The heavy-metal-associated domain-containing protein from Flavobacteriaceae poses a problem of mixed chemistry. Its strands and loops set greasy side chains beside charged ones, so a binder must cover the former without stranding the latter away from water. Here the binder is a nanobody, numbered sequentially along its chain rather than by an antibody scheme. All structures and outcomes below are computed, not measured.

The target sequence: MTVITENVIPGNHGRIFTTNVNEDAQMEAVKSVVEKIVGVKDVVLINEVFPKEFIVHTVKLVNNDTIEKAVSSLGVKAIPKGIFPLFTL

The starting nanobody: EVQLVESGGGLVQPGGSLRLSCTASGMSFNFIRIGWYRQAPGNQRELAATIYSGGELEYADSVKGRFTISRDKNTVYLQMNSLKPEDTAVYYCHLLGQLRSYVPRNYWGQGTQVTVSS

Predicted structure:
Amino acid sequence: MTVITENVIPGNHGRIFTTNVNEDAQMEAVKSVVEKIVGVKDVVLINEVFPKEFIVHTVKLVNNDTIEKAVSSLGVKAIPKGIFPLFTL
Amino acid sequence: EVQLVESGGGLVQPGGSLRLSCTASGMSFNFIRIGWYRQAPGNQRELAATIYSGGELEYADSVKGRFTISRDKNTVYLQMNSLKPEDTAVYYCHLLGQLRSYVPRNYWGQGTQVTVSS
């Protein structure tokens, strides 16, 4: 059951990605590209840590590969990290 | 408000050990991860070690095998062994979590100085 979860982000989940980006402006470009992916609700940037990170929030299933390929067009490498369900408290 | 209080820093000789602790307090929250970032003068805050809410651990390559992160309830610990001069930095407790919003937020402690010097 858990074998396929590494490439798949279920709907209504968040997933953290680390990047090789050094500049805040490039992180804004990453946000713009990733937010266009079908199933992505929102992208939250974490610029105050190194390596810089972003979090993808989903409304429908999204493959990690789709996100990774989208940011590679900007010369950015993204590595998927922690996944978590979204809560509405 | 969420508050993070660190302790355990200090001056130690190379090869020595220190144990950092960080206690999270305040309003109820669903944490995503909690851990330690470090910052030497002139550098960015970089990952040292973190533990995810599901129990997964992550370490920077530079500390792997020497540092051990653990959590007991609202307290996270960083056991730092075989310390080297390049480990000298301010160590910040960091929590990524969700309070009354589904948007994750960063919370930082005040920092505790670790100095490794002969």

At the start, the nanobody's framework meets the target's V49 and F50, while its three binding loops, CDR1 to CDR3, reach across neighbouring strands. Each trial mutates the incumbent, the best design so far.

## Trial 1: positions 30 and 104

What follows from N to Y at position 30 in CDR1 and P to Y at position 104 in CDR3? The result is a predicted gain, and both mutations are carried forward. Y30 rests against the target's F87, which asparagine only grazed. Y104 keeps proline's contacts with the target's I55, H57 and F84, adds V44, and hydrogen-bonds to H57. A ring with a hydroxyl plausibly suits this mostly greasy patch, though neither mutation can take sole credit.

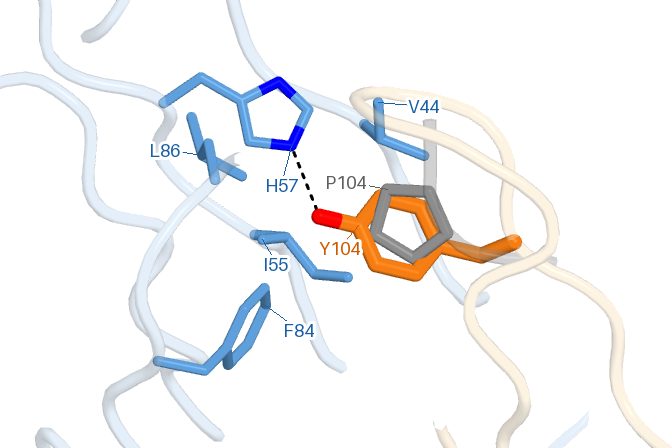
P to Y at position 104 beside the target's V44, I55, H57 and F84, with the old side chain gray, the new one orange and target residues blue. Dashes in these pictures mark polar contacts in a single prediction; the text goes by what most predictions agree on, which may be fewer bonds.

## Trial 2: positions 101 and 106

How does CDR3 take S to N at position 101 and N to D at position 106? The pair is predicted to diminish binding and is dropped. S101 hydrogen-bonds to the target's backbone at F87 and T88; asparagine keeps only a side-chain bond to F87's backbone, while touching T88. Either residue at 106 merely brushes the target's I46 and E48. Lost hydrogen bonds or a new negative charge near E48 could be responsible.

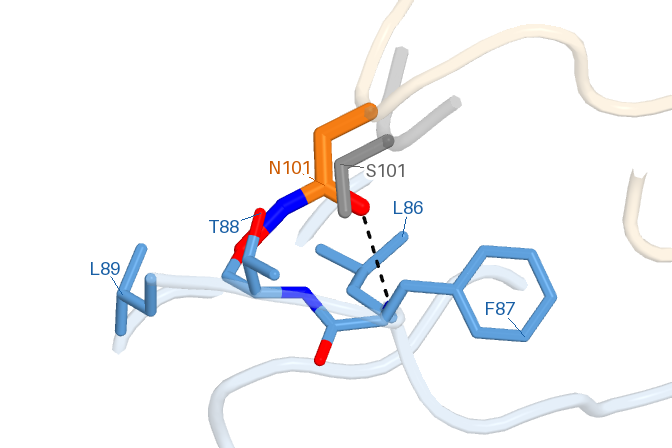
S to N at position 101, with the target's L86, F87, T88 and L89.

## Trial 3: position 30

Does Y to L at position 30 matter? Predicted binding is about the same, so the incumbent stays. Leucine lies against the target's F87 as tyrosine does, suggesting that this contact needs no aromatic ring.

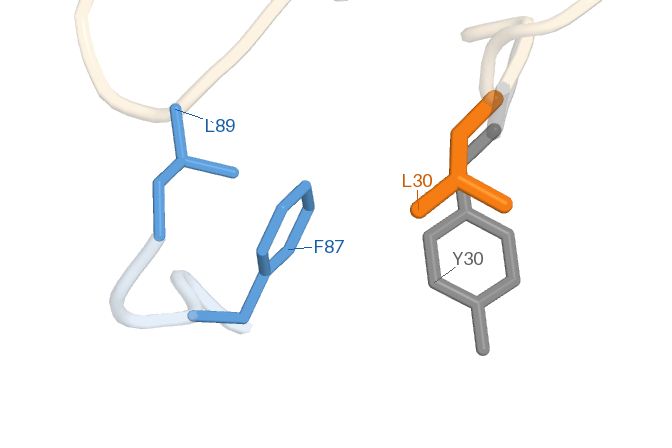
Y to L at position 30, with the target's F87 and L89.

## Trial 4: positions 30 and 96

What if Y to L at position 30 comes with L to H at position 96 in CDR3? This variant is predicted to bind worse and is set aside. L30 still meets the target's F87, but H96 trades leucine's contact with the target's I46 for I55. Since L30 alone is neutral, histidine is the likely cause, perhaps as a polar ring ill suited to these isoleucines.

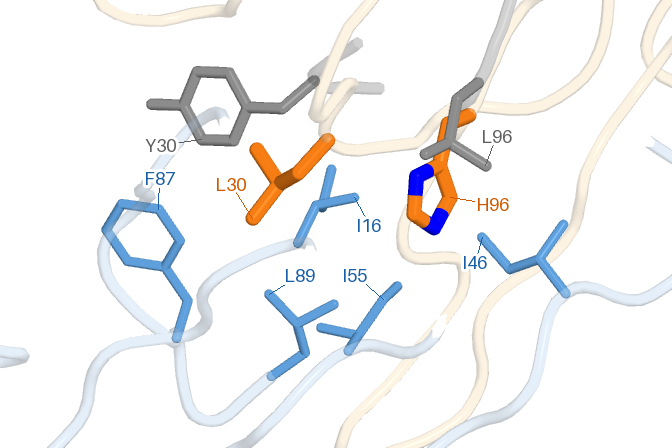
L to H at position 96 and Y to L at position 30, with the target's I46, I55 and F87.

## Trial 5: position 33

What does reversing a CDR1 charge, R to E at position 33, do? It is predicted to boost binding, and the variant becomes the incumbent. Arginine's salt bridge with the target's E53 gives way to two acids close together, which cannot explain the gain. Shifts elsewhere may: the binder's I32 picks up the target's I16, and its H94 picks up V49. Meanwhile the binder's Y52 moves from the target's G82 to K81, where the binder's E58 loses its close packing.

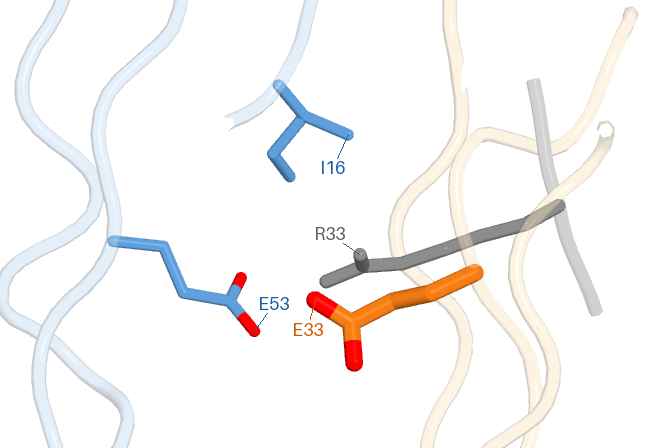
R to E at position 33, with the target's I16 and E53.

## Trial 6: positions 54 and 96

How do G to D at position 54 in CDR2 and L to I at position 96 fare? They bring a predicted loss, and neither is kept. Glycine has no lasting contact, whereas D54 touches the target's G82 and hydrogen-bonds to the backbone of I83. I96, however, largely lets go of the target's I46. Isoleucine's earlier branching may shorten its reach, though the aspartate could also carry a cost.

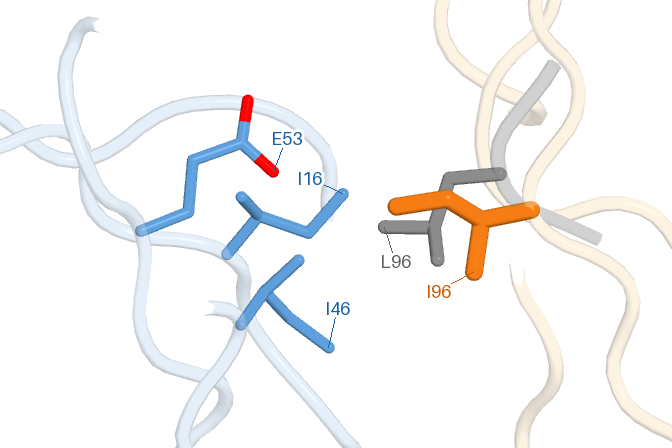
L to I at position 96, with the target's I16, I46 and E53.

## Trial 7: position 58

What comes of shortening a CDR2 acid, E to D at position 58? The design is predicted to bind better and takes over as incumbent. Aspartate keeps the salt bridge with the target's K81 and also nestles against that lysine, while the binder's Y52 regains the target's G82. The shorter acid may seat CDR2 more snugly, although contacts with the target's F50, F84 and F87 are lost elsewhere.

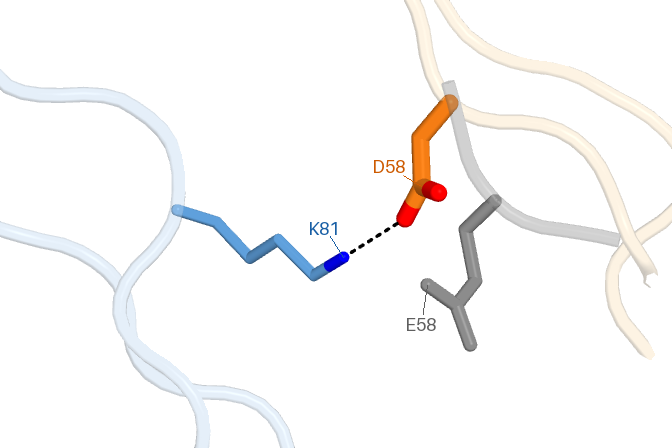
E to D at position 58, with the target's K81.

## Trial 8: positions 54 and 101

What happens with G to L at position 54 and S to L at position 101? Together they yield a predicted gain and join the incumbent. L54 reaches the target's I83, where glycine offered no side chain. L101 gives up serine's hydrogen bond to the backbone of the target's F87 and settles on L86, which the binder's Y102 releases. Burying greasy surface probably helps, but the leucines' separate shares are unknown.

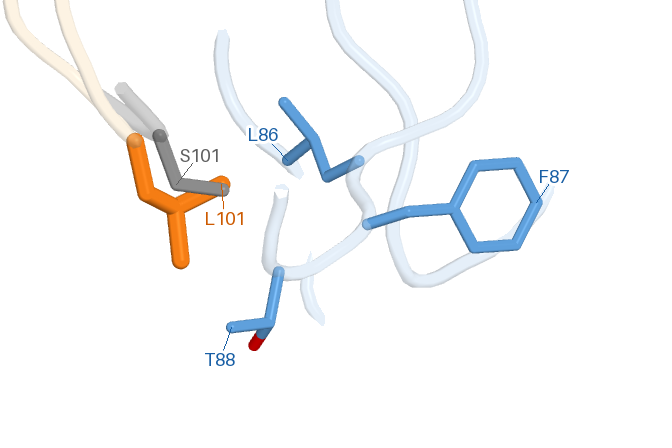
S to L at position 101, with the target's L86, F87 and T88.

## Trial 9: position 53

Does S to F at position 53 in CDR2 make a difference? Predicted binding is essentially unchanged, and serine stays. The ring lies against the target's F84 and P85, whereas serine only skims I83 and F84. But the binder's L54 loses the target's I83 and its E56 slips from K81, so the changes may cancel.

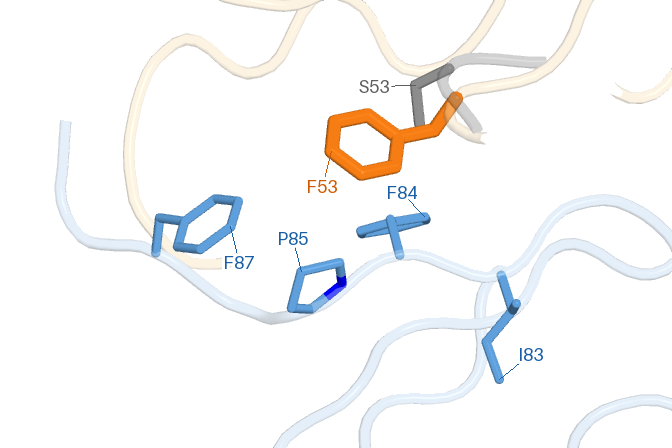
S to F at position 53, with the target's I83, F84 and P85.

## Trial 10: position 101

And L to F at position 101? The mutation is predicted to diminish binding, so leucine remains. Phenylalanine contacts the target's L89 instead of L86. Both side chains are hydrophobic, so shape probably decides, with the ring fitting less well beside L86.

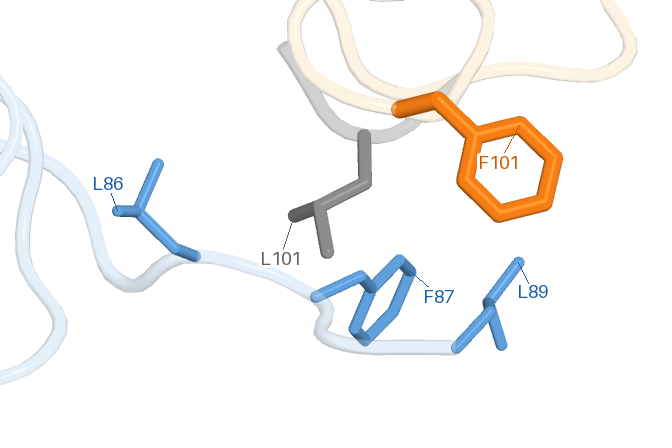
L to F at position 101, with the target's L86, F87 and L89.

## Trial 11: positions 96 and 106

Where do L to R at position 96 and N to P at position 106 lead? They lead to a predicted loss and are discarded. R96 keeps contact with the target's I46 and forms a salt bridge with E48, but proline cannot supply N106's hydrogen bond to that glutamate. The missing bond, a constrained loop or a charge beside greasy surface may outweigh the bridge.

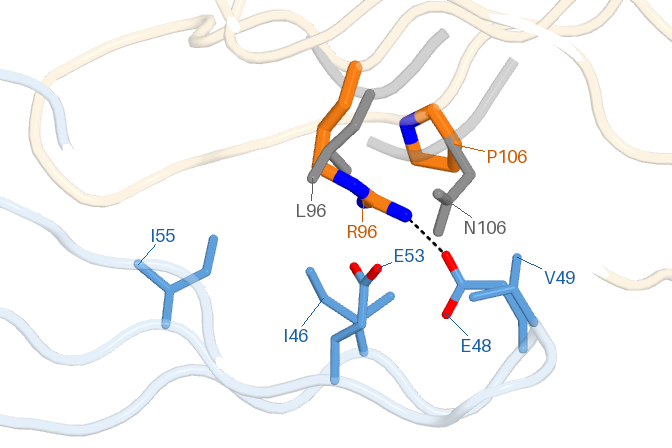
L to R at position 96 and N to P at position 106, with the target's I46 and E48.

## Trial 12: position 33

What about E to D at position 33? The shorter acid is predicted to bind worse, and glutamate is retained. Both sit near the target's negatively charged E53, so the contacts leave the difference unexplained. Negative charge alone is apparently not what this position needs.

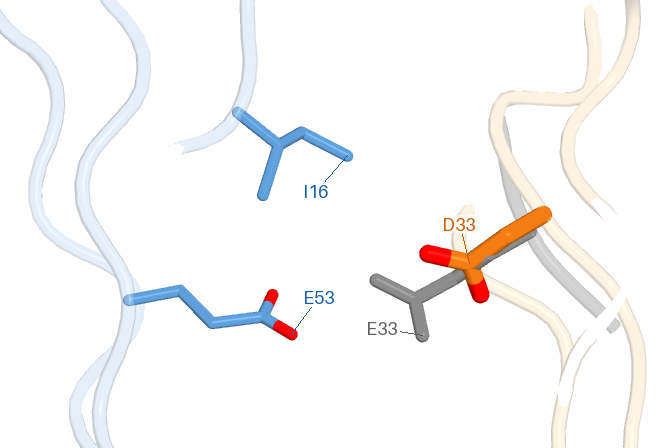
E to D at position 33, with the target's I16 and E53.

## Trial 13: positions 53 and 58

How does CDR2 respond to S to G at position 53 and D to Y at position 58? A predicted loss leaves the incumbent in place. Glycine forfeits serine's faint contacts with the target's I83 and F84, and tyrosine touches the target's K81 without a salt bridge. Losing that charge pair is a plausible cause, though glycine may also loosen the loop.

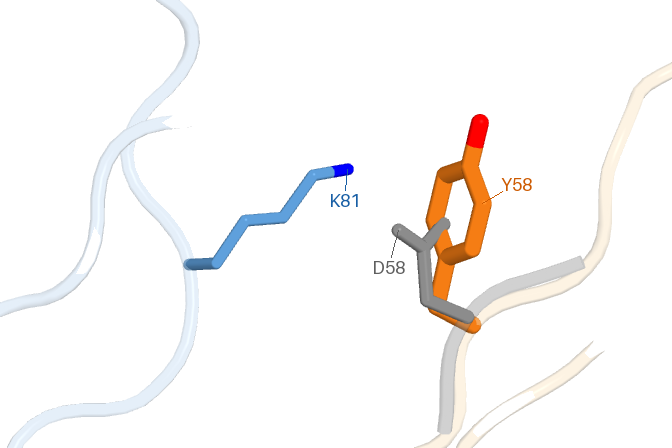
D to Y at position 58, with the target's K81.

## Trial 14: positions 33 and 106

What results from E to R at position 33 with N to A at position 106? The combination is predicted to diminish binding and goes no further. R33 restores the salt bridge with the target's E53, but alanine cannot hydrogen-bond to E48. The binder's I32 and L54 also lose the target's I16 and I83, respectively. This agrees with trial 5, although alanine may share the blame.

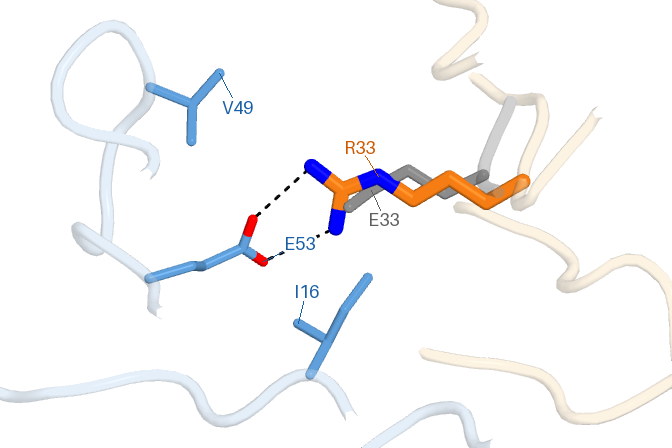
E to R at position 33, with the target's I16, V49 and E53.

## Trial 15: position 30

How does Y to L at position 30 fare in the present incumbent? There is again no appreciable predicted change, and tyrosine stays. Y30 now only grazes the target's F84, and leucine only grazes F87, so the position appears peripheral.

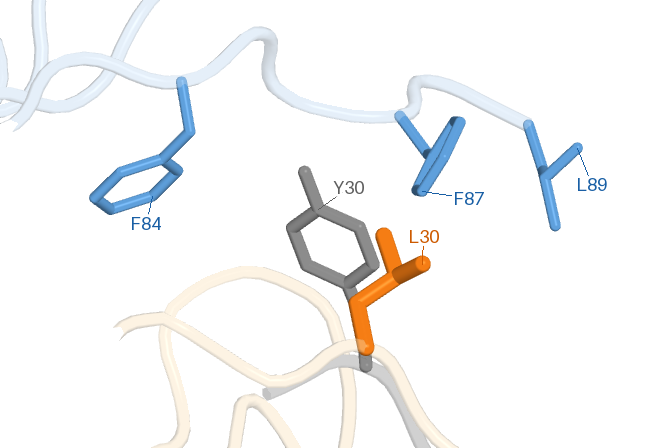
Y to L at position 30, with the target's F84, F87 and L89.

## Trial 16: positions 32 and 58

What is the effect of I to E at position 32 in CDR1 and D to E at position 58? The predicted loss is large, and both are rejected. The incumbent's I32 sits against the target's I16 and F84, and its D58 pairs with K81. The variant cannot be placed reliably, so its contacts are unknown. Earlier designs accommodate E58, which casts suspicion on putting a charge into the greasy patch at 32.

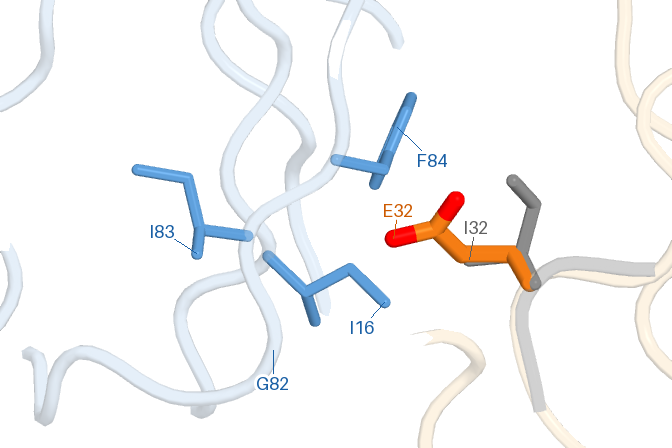
I to E at position 32, laid onto the incumbent's pose, with the target's I16, G82, I83 and F84.

## Trial 17: position 52

What does Y to L at position 52 in CDR2 bring? The variant is predicted to bind worse and is not kept. Tyrosine spans the target's I16, K81 and G82, while leucine misses I16. The binder's E33 gains a salt bridge with K81 as its E56 slips from that lysine. The ring's reach seems to matter more than this new bridge.

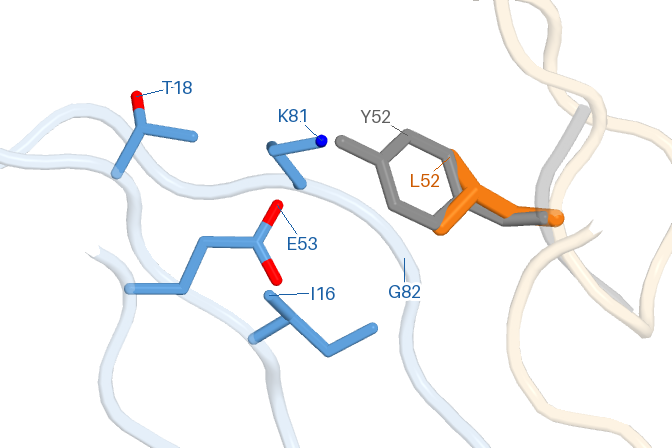
Y to L at position 52, with the target's I16, K81 and G82.

## Trial 18: positions 52 and 106

How do Y to T at position 52 and N to H at position 106 compare with the incumbent? They are predicted to bind far worse, so it stands. Of tyrosine's partners on the target, threonine keeps only G82. H106 touches the target's I46, E48 and V49 but lacks asparagine's hydrogen bond, and the binder's I32 and L54 lose the target's I16 and I83. Shrinking residue 52 probably hurts again, though histidine may contribute.

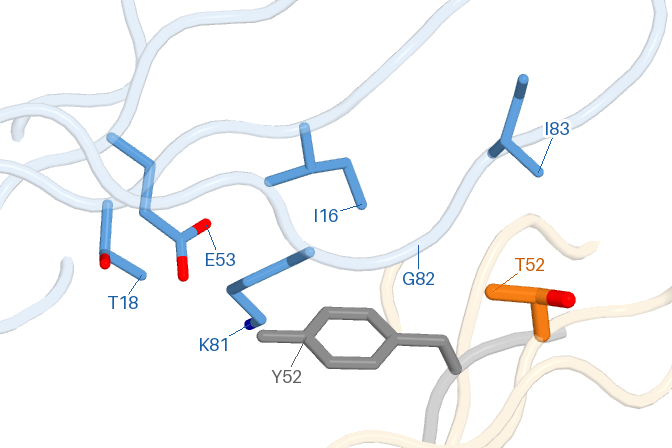
Y to T at position 52, with the target's I16, K81 and G82.

## What the target wants

The best design comes from trial 8 and carries Y30, E33, L54, D58, L101 and Y104. It is predicted to bind far better than the start, with a confidently modelled interface.

Its sequence: EVQLVESGGGLVQPGGSLRLSCTASGMSFYFIEIGWYRQAPGNQRELAATIYSLGELDYADSVKGRFTISRDKNTVYLQMNSLKPEDTAVYYCHLLGQLRLYVYRNYWGQGTQVTVSS

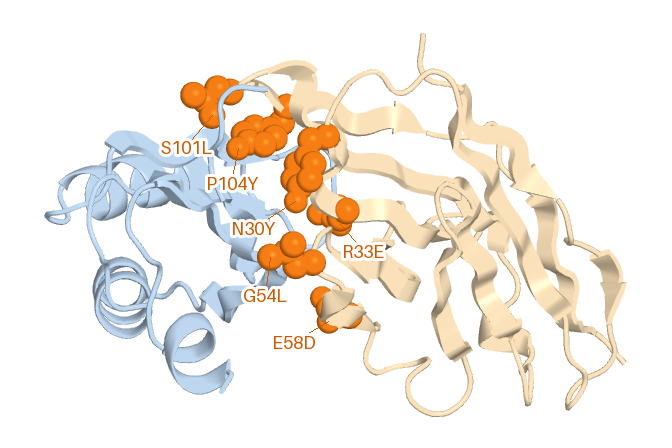
The final complex, with the target pale blue, the binder pale orange and side chains that differ from the start as orange spheres.

The predictions favor well-fitted hydrophobic side chains: the binder's I32 against the target's I16 and F84, Y52 across I16, K81 and G82, and L96 on I46. They also favor Y104 over the target's V44, I55, H57 and F84, and leucines at 54 and 101 for I83 and L86, though these arrive in paired mutations. The unchanged framework covers the target's V49 and F50.

Among polar residues, the predictions favor a short acid at 58 for the target's K81 and, for unclear reasons, glutamate at 33. Asparagine at 106, bonded to the target's E48, seems worth keeping, though it is never replaced alone. Position 30 accepts tyrosine or leucine, and 53 serine or phenylalanine.

The predictions argue against a smaller residue at 52, phenylalanine at 101 and, probably, a charge at 32. They also caution against adding a salt bridge at the expense of hydrophobic packing.